The target was a PAS domain-containing protein from Methanospirillum.

Target sequence: MEYGNLIFDGIIFDDTDRRKRDELVRLLAKISDEFPASVTVHDYDGNMLYANEQTFLLHGYTSQEFLSKNLHELDALESEQLINERMKMLQERNEIEFDAEHYHKNGSIIPLHVFVKKIAWEGKDVLLSIATRLTP

Starting minibinder: PSFNEIVKFAVKFLKEFVEEFGDEETKREFREMADKASGNIVYLIAIIIFAFLKLLSEERRERRR

In silico complex, binder last:
């Protein structure tokens, strides 16, 4: 049904090129979700733009619950106080690494090692964060 | 195949795709990330997420034309 609407709207793509792109998008999404670490994208205000499946599992949230959160809500008190400094560093640097603590939905503390990289998306800079759980 | 092998294959494929079809900003960012990757899974995942977001943005622009 959706395919017929695309044809009637005069938007006809070469099926081979479109199929290759769709397959690539599916592969990349699967790799992100299977990667054994939290992968998120957020803006400089801490609003979530993307998160992989491992992010939801790690924090104990559903995807809808997690994506409605702001980074300031996830960071534990001591880590949260450093967010503005880290955002300032990322205005001048392309990447930073640090340890942080997040809250699980149940209130427990998740110790993390975090890598953040500035990337371009839709004409503006956004922040890609990859976080792995620290183990004793 | 292992997850790391799948990731390495995907990155190799993305490099060829980006070099042939990417705009200059996309090529530059991929080259910078690729130079730092050296088998580091974190950088490889960063490359993959960057490509994923870029492809979604290009699809949206194409639909609006």

All structures and effects on binding described here were predicted by a model, not measured in a laboratory.

Made on the starting design, the p.Lys36Pro and p.Ile45Val mutations severely compromised predicted affinity. Binder Lys36 had formed a salt bridge with target Glu95, and binder Ile45 had rested against target Phe35 and Ile130. The model could not place this candidate reliably, but proline removed the charge and may have disrupted the second helix.

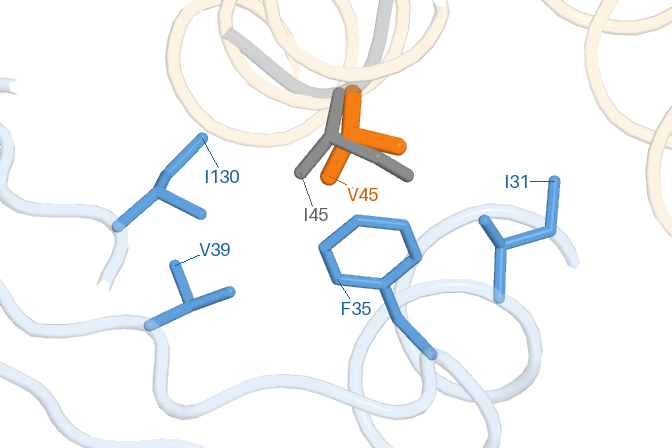
The p.Ile45Val site, with the old side chain gray, the new one orange, and target Ile31, Phe35, Val39 and Ile130 blue. Here and below, any dashes link polar atoms that lie close in one sampled model; the discussion ignores those that don't recur across predictions.

Per the model, p.Ala10Phe with p.Phe52Ser lowered affinity sharply. Binder Phe52 had nestled among target Val25, Leu28, Ala29 and Tyr50, a largely nonpolar patch probably ill suited to serine. Binder Ala10 had only grazed target Leu27 and Ile31; the new complex was too uncertain to show whether phenylalanine fitted.

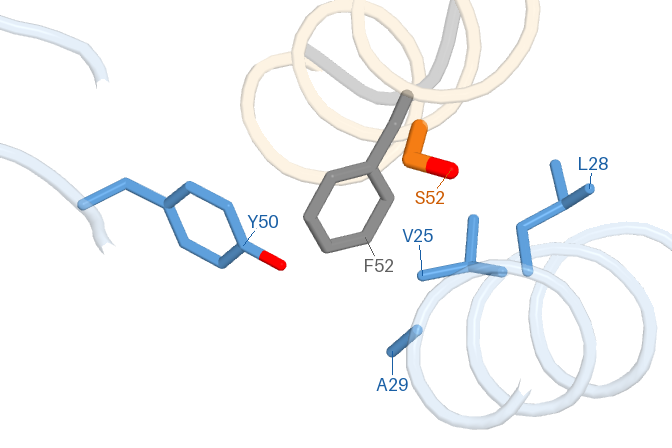
The p.Phe52Ser site with target Val25, Leu28, Ala29 and Tyr50.

The candidate carrying p.Glu25Val and p.Ser57Leu fell far below the running best in predicted binding. Binder Glu25 had merely brushed target Ala120, as binder Ser57 had target Trp121 and Glu122. Those faint contacts did not explain the loss, and no dependable complex emerged.

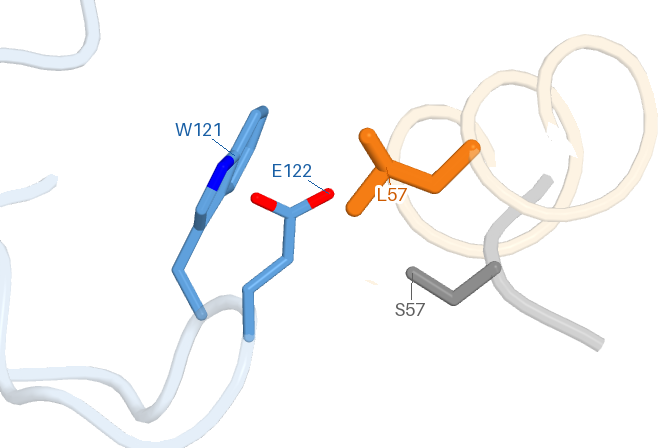
The p.Ser57Leu site beside target Trp121 and Glu122.

For p.Phe52Val with p.Leu53His, predicted affinity went down. Binder Leu53 had touched target Val41 and Trp121, making a backbone hydrogen bond to the latter. The new placement was uncertain, but shrinking one side chain and making its neighbor more polar plausibly cost hydrophobic contact.

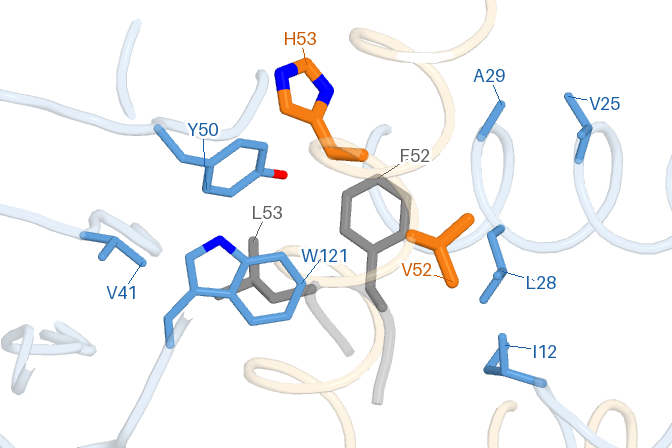
The p.Phe52Val and p.Leu53His sites with target Val25, Leu28, Val41, Tyr50 and Trp121.

The p.Glu25Thr, p.Ile45Lys and p.Glu59Asp mutations greatly weakened modelled affinity. Although no reliable structure resulted, lysine presumably brought a charge against nonpolar target Phe35 and Ile130. Aspartate preserved the negative charge at binder position 59, which had lain near target Asp22.

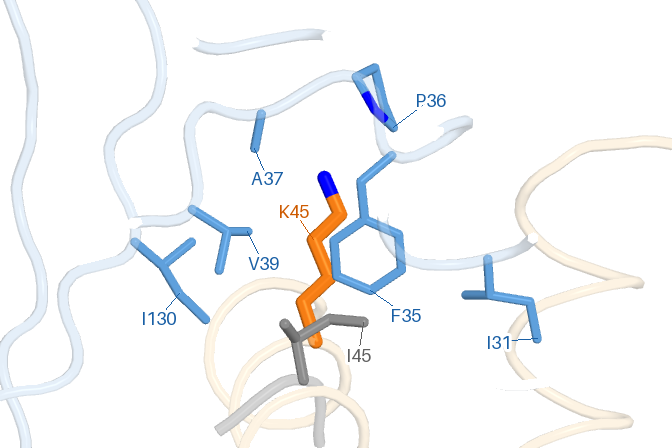
The p.Ile45Lys site with target Ile31, Phe35, Val39 and Ile130.

According to the model, p.Met33Leu, p.Ile49Val and p.Arg60Lys together lowered affinity. Binder Met33 had leaned on target Lys117 and binder Ile49 on target Val39 and Leu128, while binder Arg60 had paired with target Glu122. These conservative changes may have loosened several contacts at once, though the resulting arrangement was unclear.

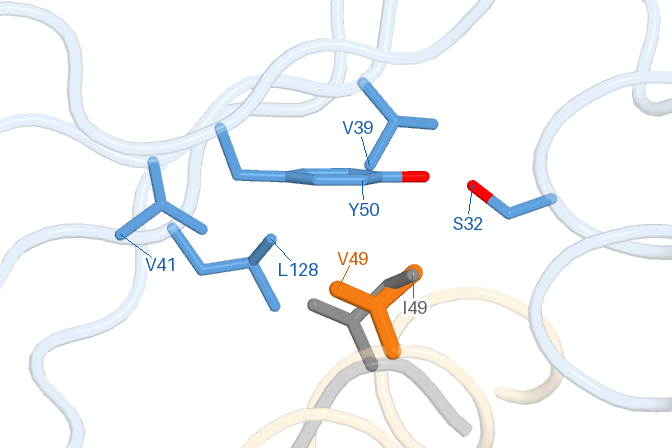
The p.Ile49Val site with target Val39, Tyr50 and Leu128.

With p.Ile48Ser and p.Glu62Ser, the binder greatly underperformed the running best in computed binding. Binder Ile48 had covered target Leu28 and Ile31, and binder Glu62 had made a salt bridge with target Arg21. Serine offered neither the bulk nor the charge, perhaps why the model found no convincing fit.

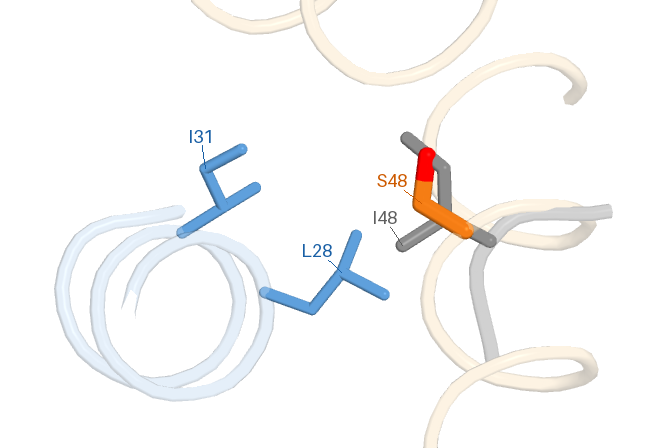
The p.Ile48Ser site beside target Leu28 and Ile31.

For p.Ala10Asp, p.Leu14Ile and p.Glu25Gln, expected affinity dropped. Binder Leu14, in the first helix, had met target Leu24 and Leu28. Isoleucine may have altered that fit, and aspartate may have been unwelcome near target Leu27 and Ile31, but the complex was too uncertain to tell.

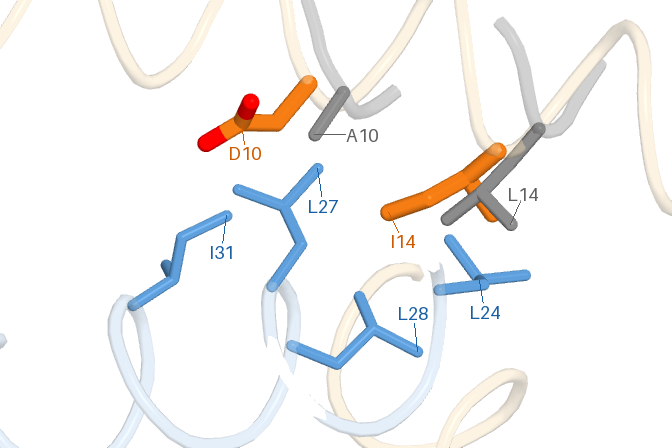
The p.Leu14Ile and p.Ala10Asp sites with target Leu24, Leu27, Leu28 and Ile31.

The p.Lys36Tyr, p.Ile49Tyr and p.Phe52Tyr mutations compromised predicted affinity. The binder gave up the charge that had paired with target Glu95 and put larger, more polar side chains at two hydrophobic contacts. Crowding was plausible, though no trustworthy placement was available. The starting design remained the running best.

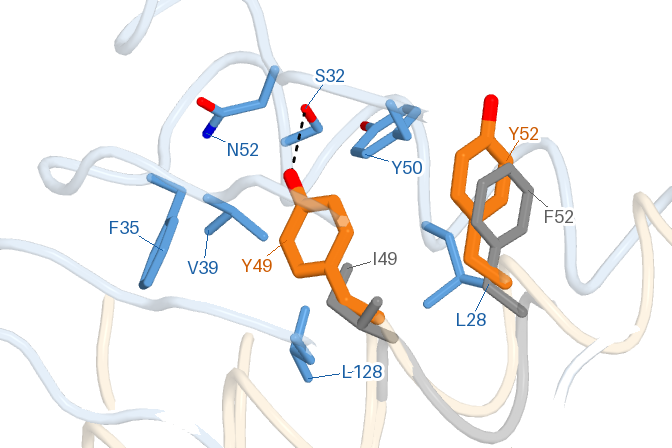
The p.Ile49Tyr and p.Phe52Tyr sites with target Leu28, Val39, Tyr50 and Leu128.

Per the model, p.Phe21Tyr, p.Ala46Thr and p.Phe52Leu boosted affinity greatly. Binder Tyr21 reached target Asp17, whereas phenylalanine had made no lasting contact. Binder Thr46 settled against target Leu128, which alanine had only skimmed, and binder Leu52 kept phenylalanine's partners, target Val25, Leu28, Ala29 and Tyr50. Broader contact probably helped, but no mutation was isolated. All three were carried forward.

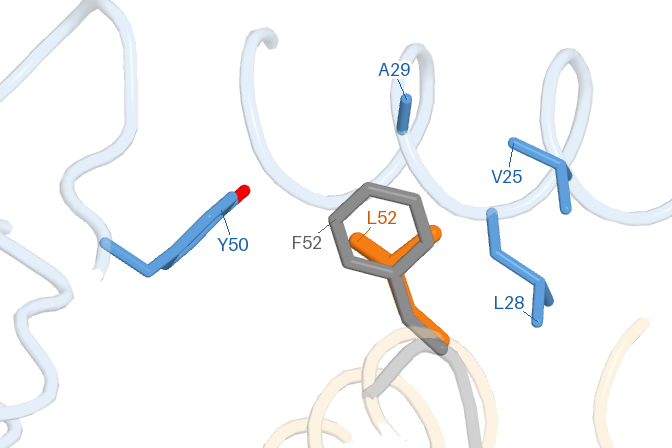
The p.Phe52Leu site with target Val25, Leu28, Ala29 and Tyr50.

The candidate adding p.Ile48Val and p.Lys54Gln roughly matched the running best in predicted binding. Binder Val48 still met target Leu28 and Ile31, and binder Gln54 hydrogen-bonded to the backbone of target Ala120, which lysine had hardly reached. The effects may have been small or offsetting, and neither mutation was kept.

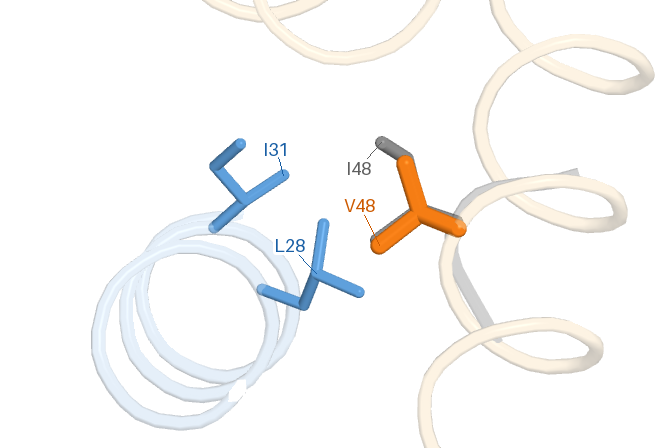
The p.Ile48Val site beside target Leu28 and Ile31.

For p.Gly22Met with p.Ile45Met, predicted affinity went up. Binder position 45 retained target Phe35 and exchanged target Ile130 for Ile31, suggesting that flexible methionine suited this nonpolar surface. Binder Met22, in a loop, made no persistent target contact, while binder Glu29 gained a hydrogen bond to the backbone of target Ala120. The contributions could not be separated, and both mutations joined the running best.

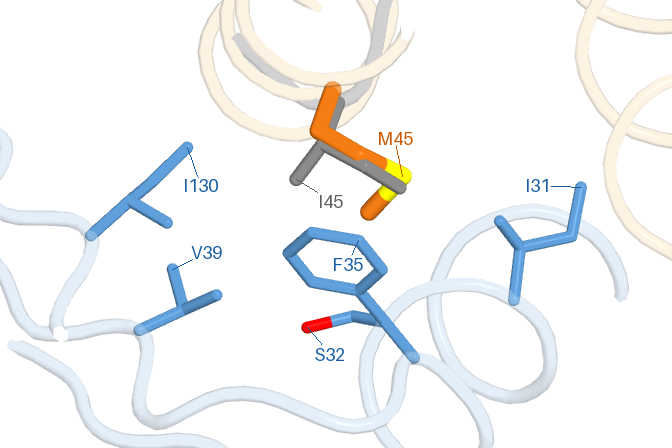
The p.Ile45Met site with target Ile31, Phe35 and Ile130.

The p.Ala51Val and p.Lys54Gln mutations boosted modelled affinity. Binder Val51 pressed against target Leu28, which alanine had scarcely touched, and binder Gln54 again bonded to the backbone of target Ala120. Elsewhere, binder Leu53 regained its backbone hydrogen bond to target Trp121, and binder Ile48 lost touch with target Ile31. Glutamine had brought no net gain alongside p.Ile48Val, so the added bulk at binder position 51 may have mattered, though it was not tested alone. Both mutations were retained.

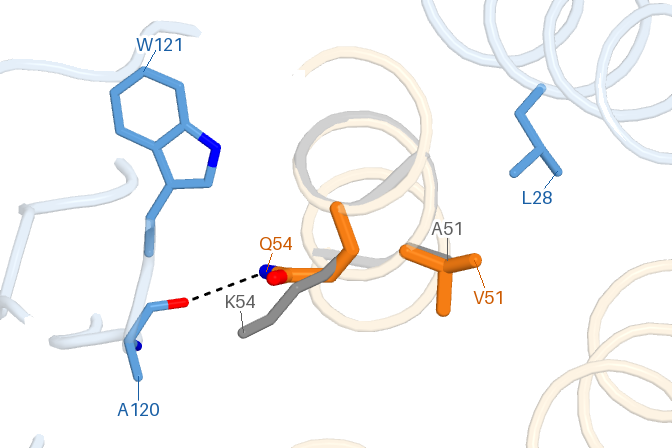
The p.Lys54Gln and p.Ala51Val sites with target Leu28, Ala120 and Trp121.

In the model, p.Leu53Trp, p.Leu55Met and p.Arg60Glu lowered affinity steeply. Binder Trp53 additionally reached target Leu49 but lacked the backbone bond to target Trp121, while binder Met55 kept target Arg21, Leu24 and Val25. Binder position 60 lost its faint contact with target Trp121 and Glu122. That glutamate gained a salt bridge with binder Arg61 but lost a hydrogen bond with binder Ser57. Binder Thr46 and Ile49 also parted from target Lys117 and Tyr50, respectively, suggesting that the large ring or the charge reversal had shifted the third helix.

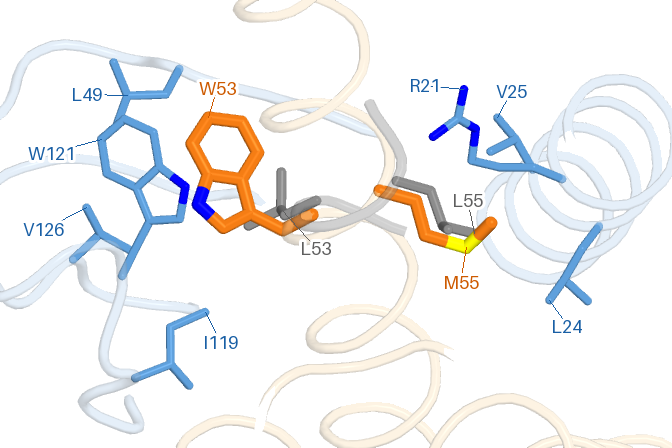
The p.Leu53Trp and p.Leu55Met sites with target Arg21, Leu24, Val25, Leu49 and Trp121.

The candidate bearing p.Ile41Pro and p.Ser57Ala underperformed the running best in predicted binding. Binder Ala57 lay against target Trp121 and Glu122 but could not supply serine's hydrogen bond to the glutamate. Proline gave up a light touch on target Phe35 and may have disturbed the third helix. A new contact between binder Met45 and target Ser32 apparently did not compensate.

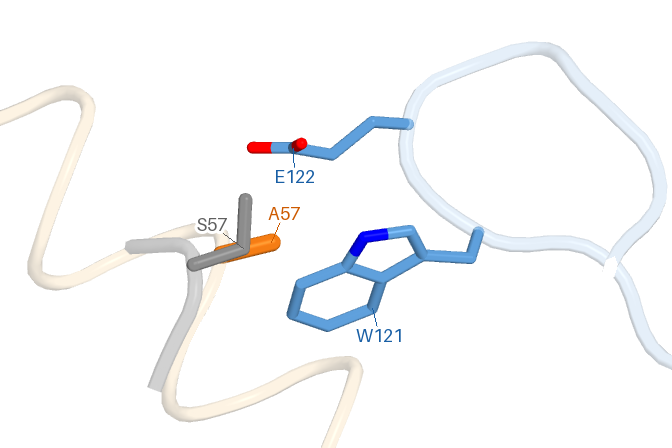
The p.Ser57Ala site beside target Trp121 and Glu122.

For p.Ile49Val with p.Glu59Leu, computed affinity was essentially flat. Binder Val49 preserved contact with target Val39, Tyr50 and Leu128. Binder Leu59 removed a like charge near target Asp22 and met target Arg21. Binder Glu29 also settled against target Ile119 and Ala120, while binder Leu53 lost its packing against target Trp121. Gains and losses may have balanced, and the running best stood.

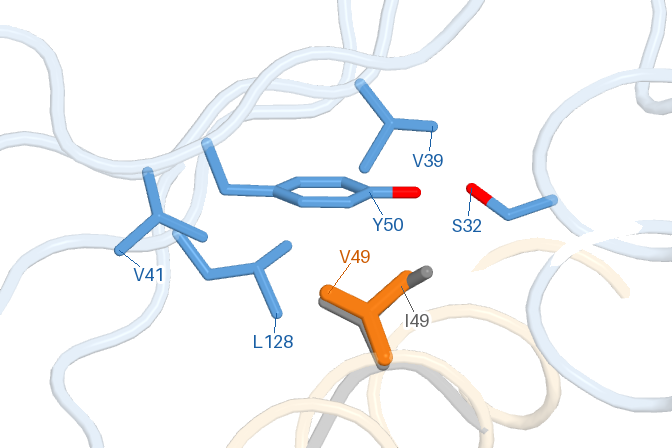
The p.Ile49Val site with target Val39, Val41, Tyr50 and Leu128.

Per the model, p.Leu53Phe with p.Ser57Leu reduced affinity. Like tryptophan, binder Phe53 reached target Leu49 but lacked the backbone bond to target Trp121. Binder Leu57 rested on target Trp121 instead of hydrogen-bonding to target Glu122. The extra nonpolar contact seemed a poor exchange for those bonds.

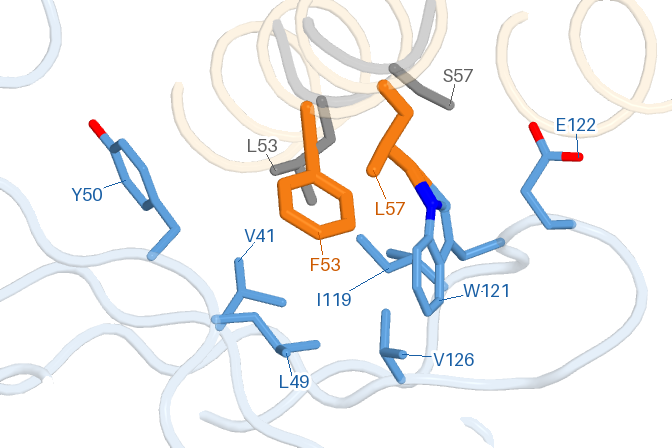
The p.Leu53Phe and p.Ser57Leu sites with target Val41, Leu49, Tyr50, Trp121 and Glu122.

The candidate carrying p.Phe13Leu, p.Ile48Val and p.Ile49Val was about level with the running best in predicted binding. Binder position 13 made no consistent target contact before or after. Binder Val48 kept target Leu28 and added Ile31, and binder Val49 kept target Val39, Tyr50 and Leu128. The shorter side chains appeared adequate, but none of the mutations was adopted.

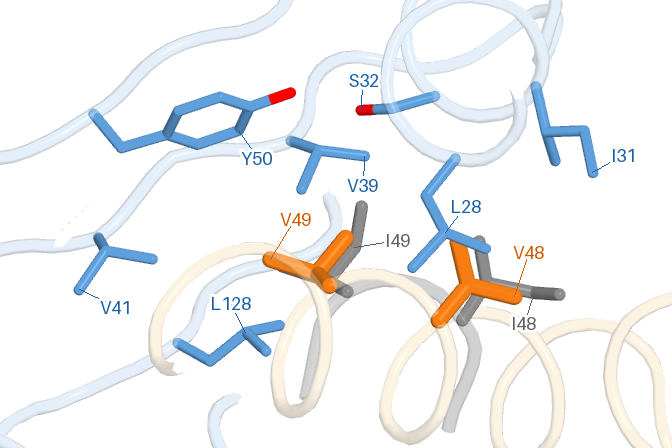
The p.Ile49Val and p.Ile48Val sites with target Leu28, Ile31, Val39, Tyr50 and Leu128.

The best design overall combined p.Phe21Tyr, p.Gly22Met, p.Ile45Met, p.Ala46Thr, p.Ala51Val, p.Phe52Leu and p.Lys54Gln. Its predicted binding was far better than the starting design's, and its interface was modelled with confidence.

Final sequence: PSFNEIVKFAVKFLKEFVEEYMDEETKREFREMADKASGNIVYLMTIIIFVLLQLLSEERRERRR

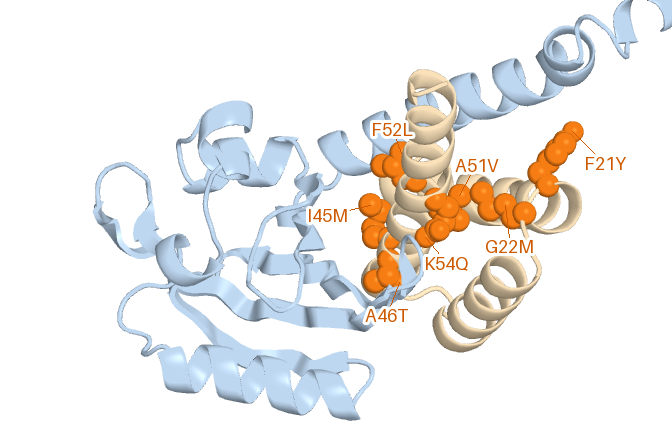
The whole final complex, with the target pale blue, the binder pale orange, and side chains that differ from the start as orange spheres.

Against this target, the predictions favored a third binder helix lined with medium-sized nonpolar side chains. Binder Met45 covered target Ile31 and Phe35; binder Ile48, Val51 and Leu52 gathered around target Leu28; binder Ile49 and Leu53 spanned target Val39, Val41, Tyr50, Trp121 and Leu128; and binder Leu55 met target Leu24 and Val25. Binder Phe3, Leu14 and Phe17 extended this surface. Valine appeared tolerable at binder positions 48 and 49 in the improved designs.

Around that core, the predictions favored hydrogen-bonding and oppositely charged partners: binder Tyr21 with target Lys20, binder Glu29 and Gln54 with the backbone of target Ala120, binder Lys36 and Tyr43 with target Glu95, binder Ser57 with target Glu122, and binder Glu62 with target Arg18 and Arg21. They disfavored candidates with serine or lysine in the hydrophobic core, proline in a helix, a ring at binder position 53, or a nonpolar replacement for binder Ser57. Because every candidate combined mutations, each of these preferences remained an inference.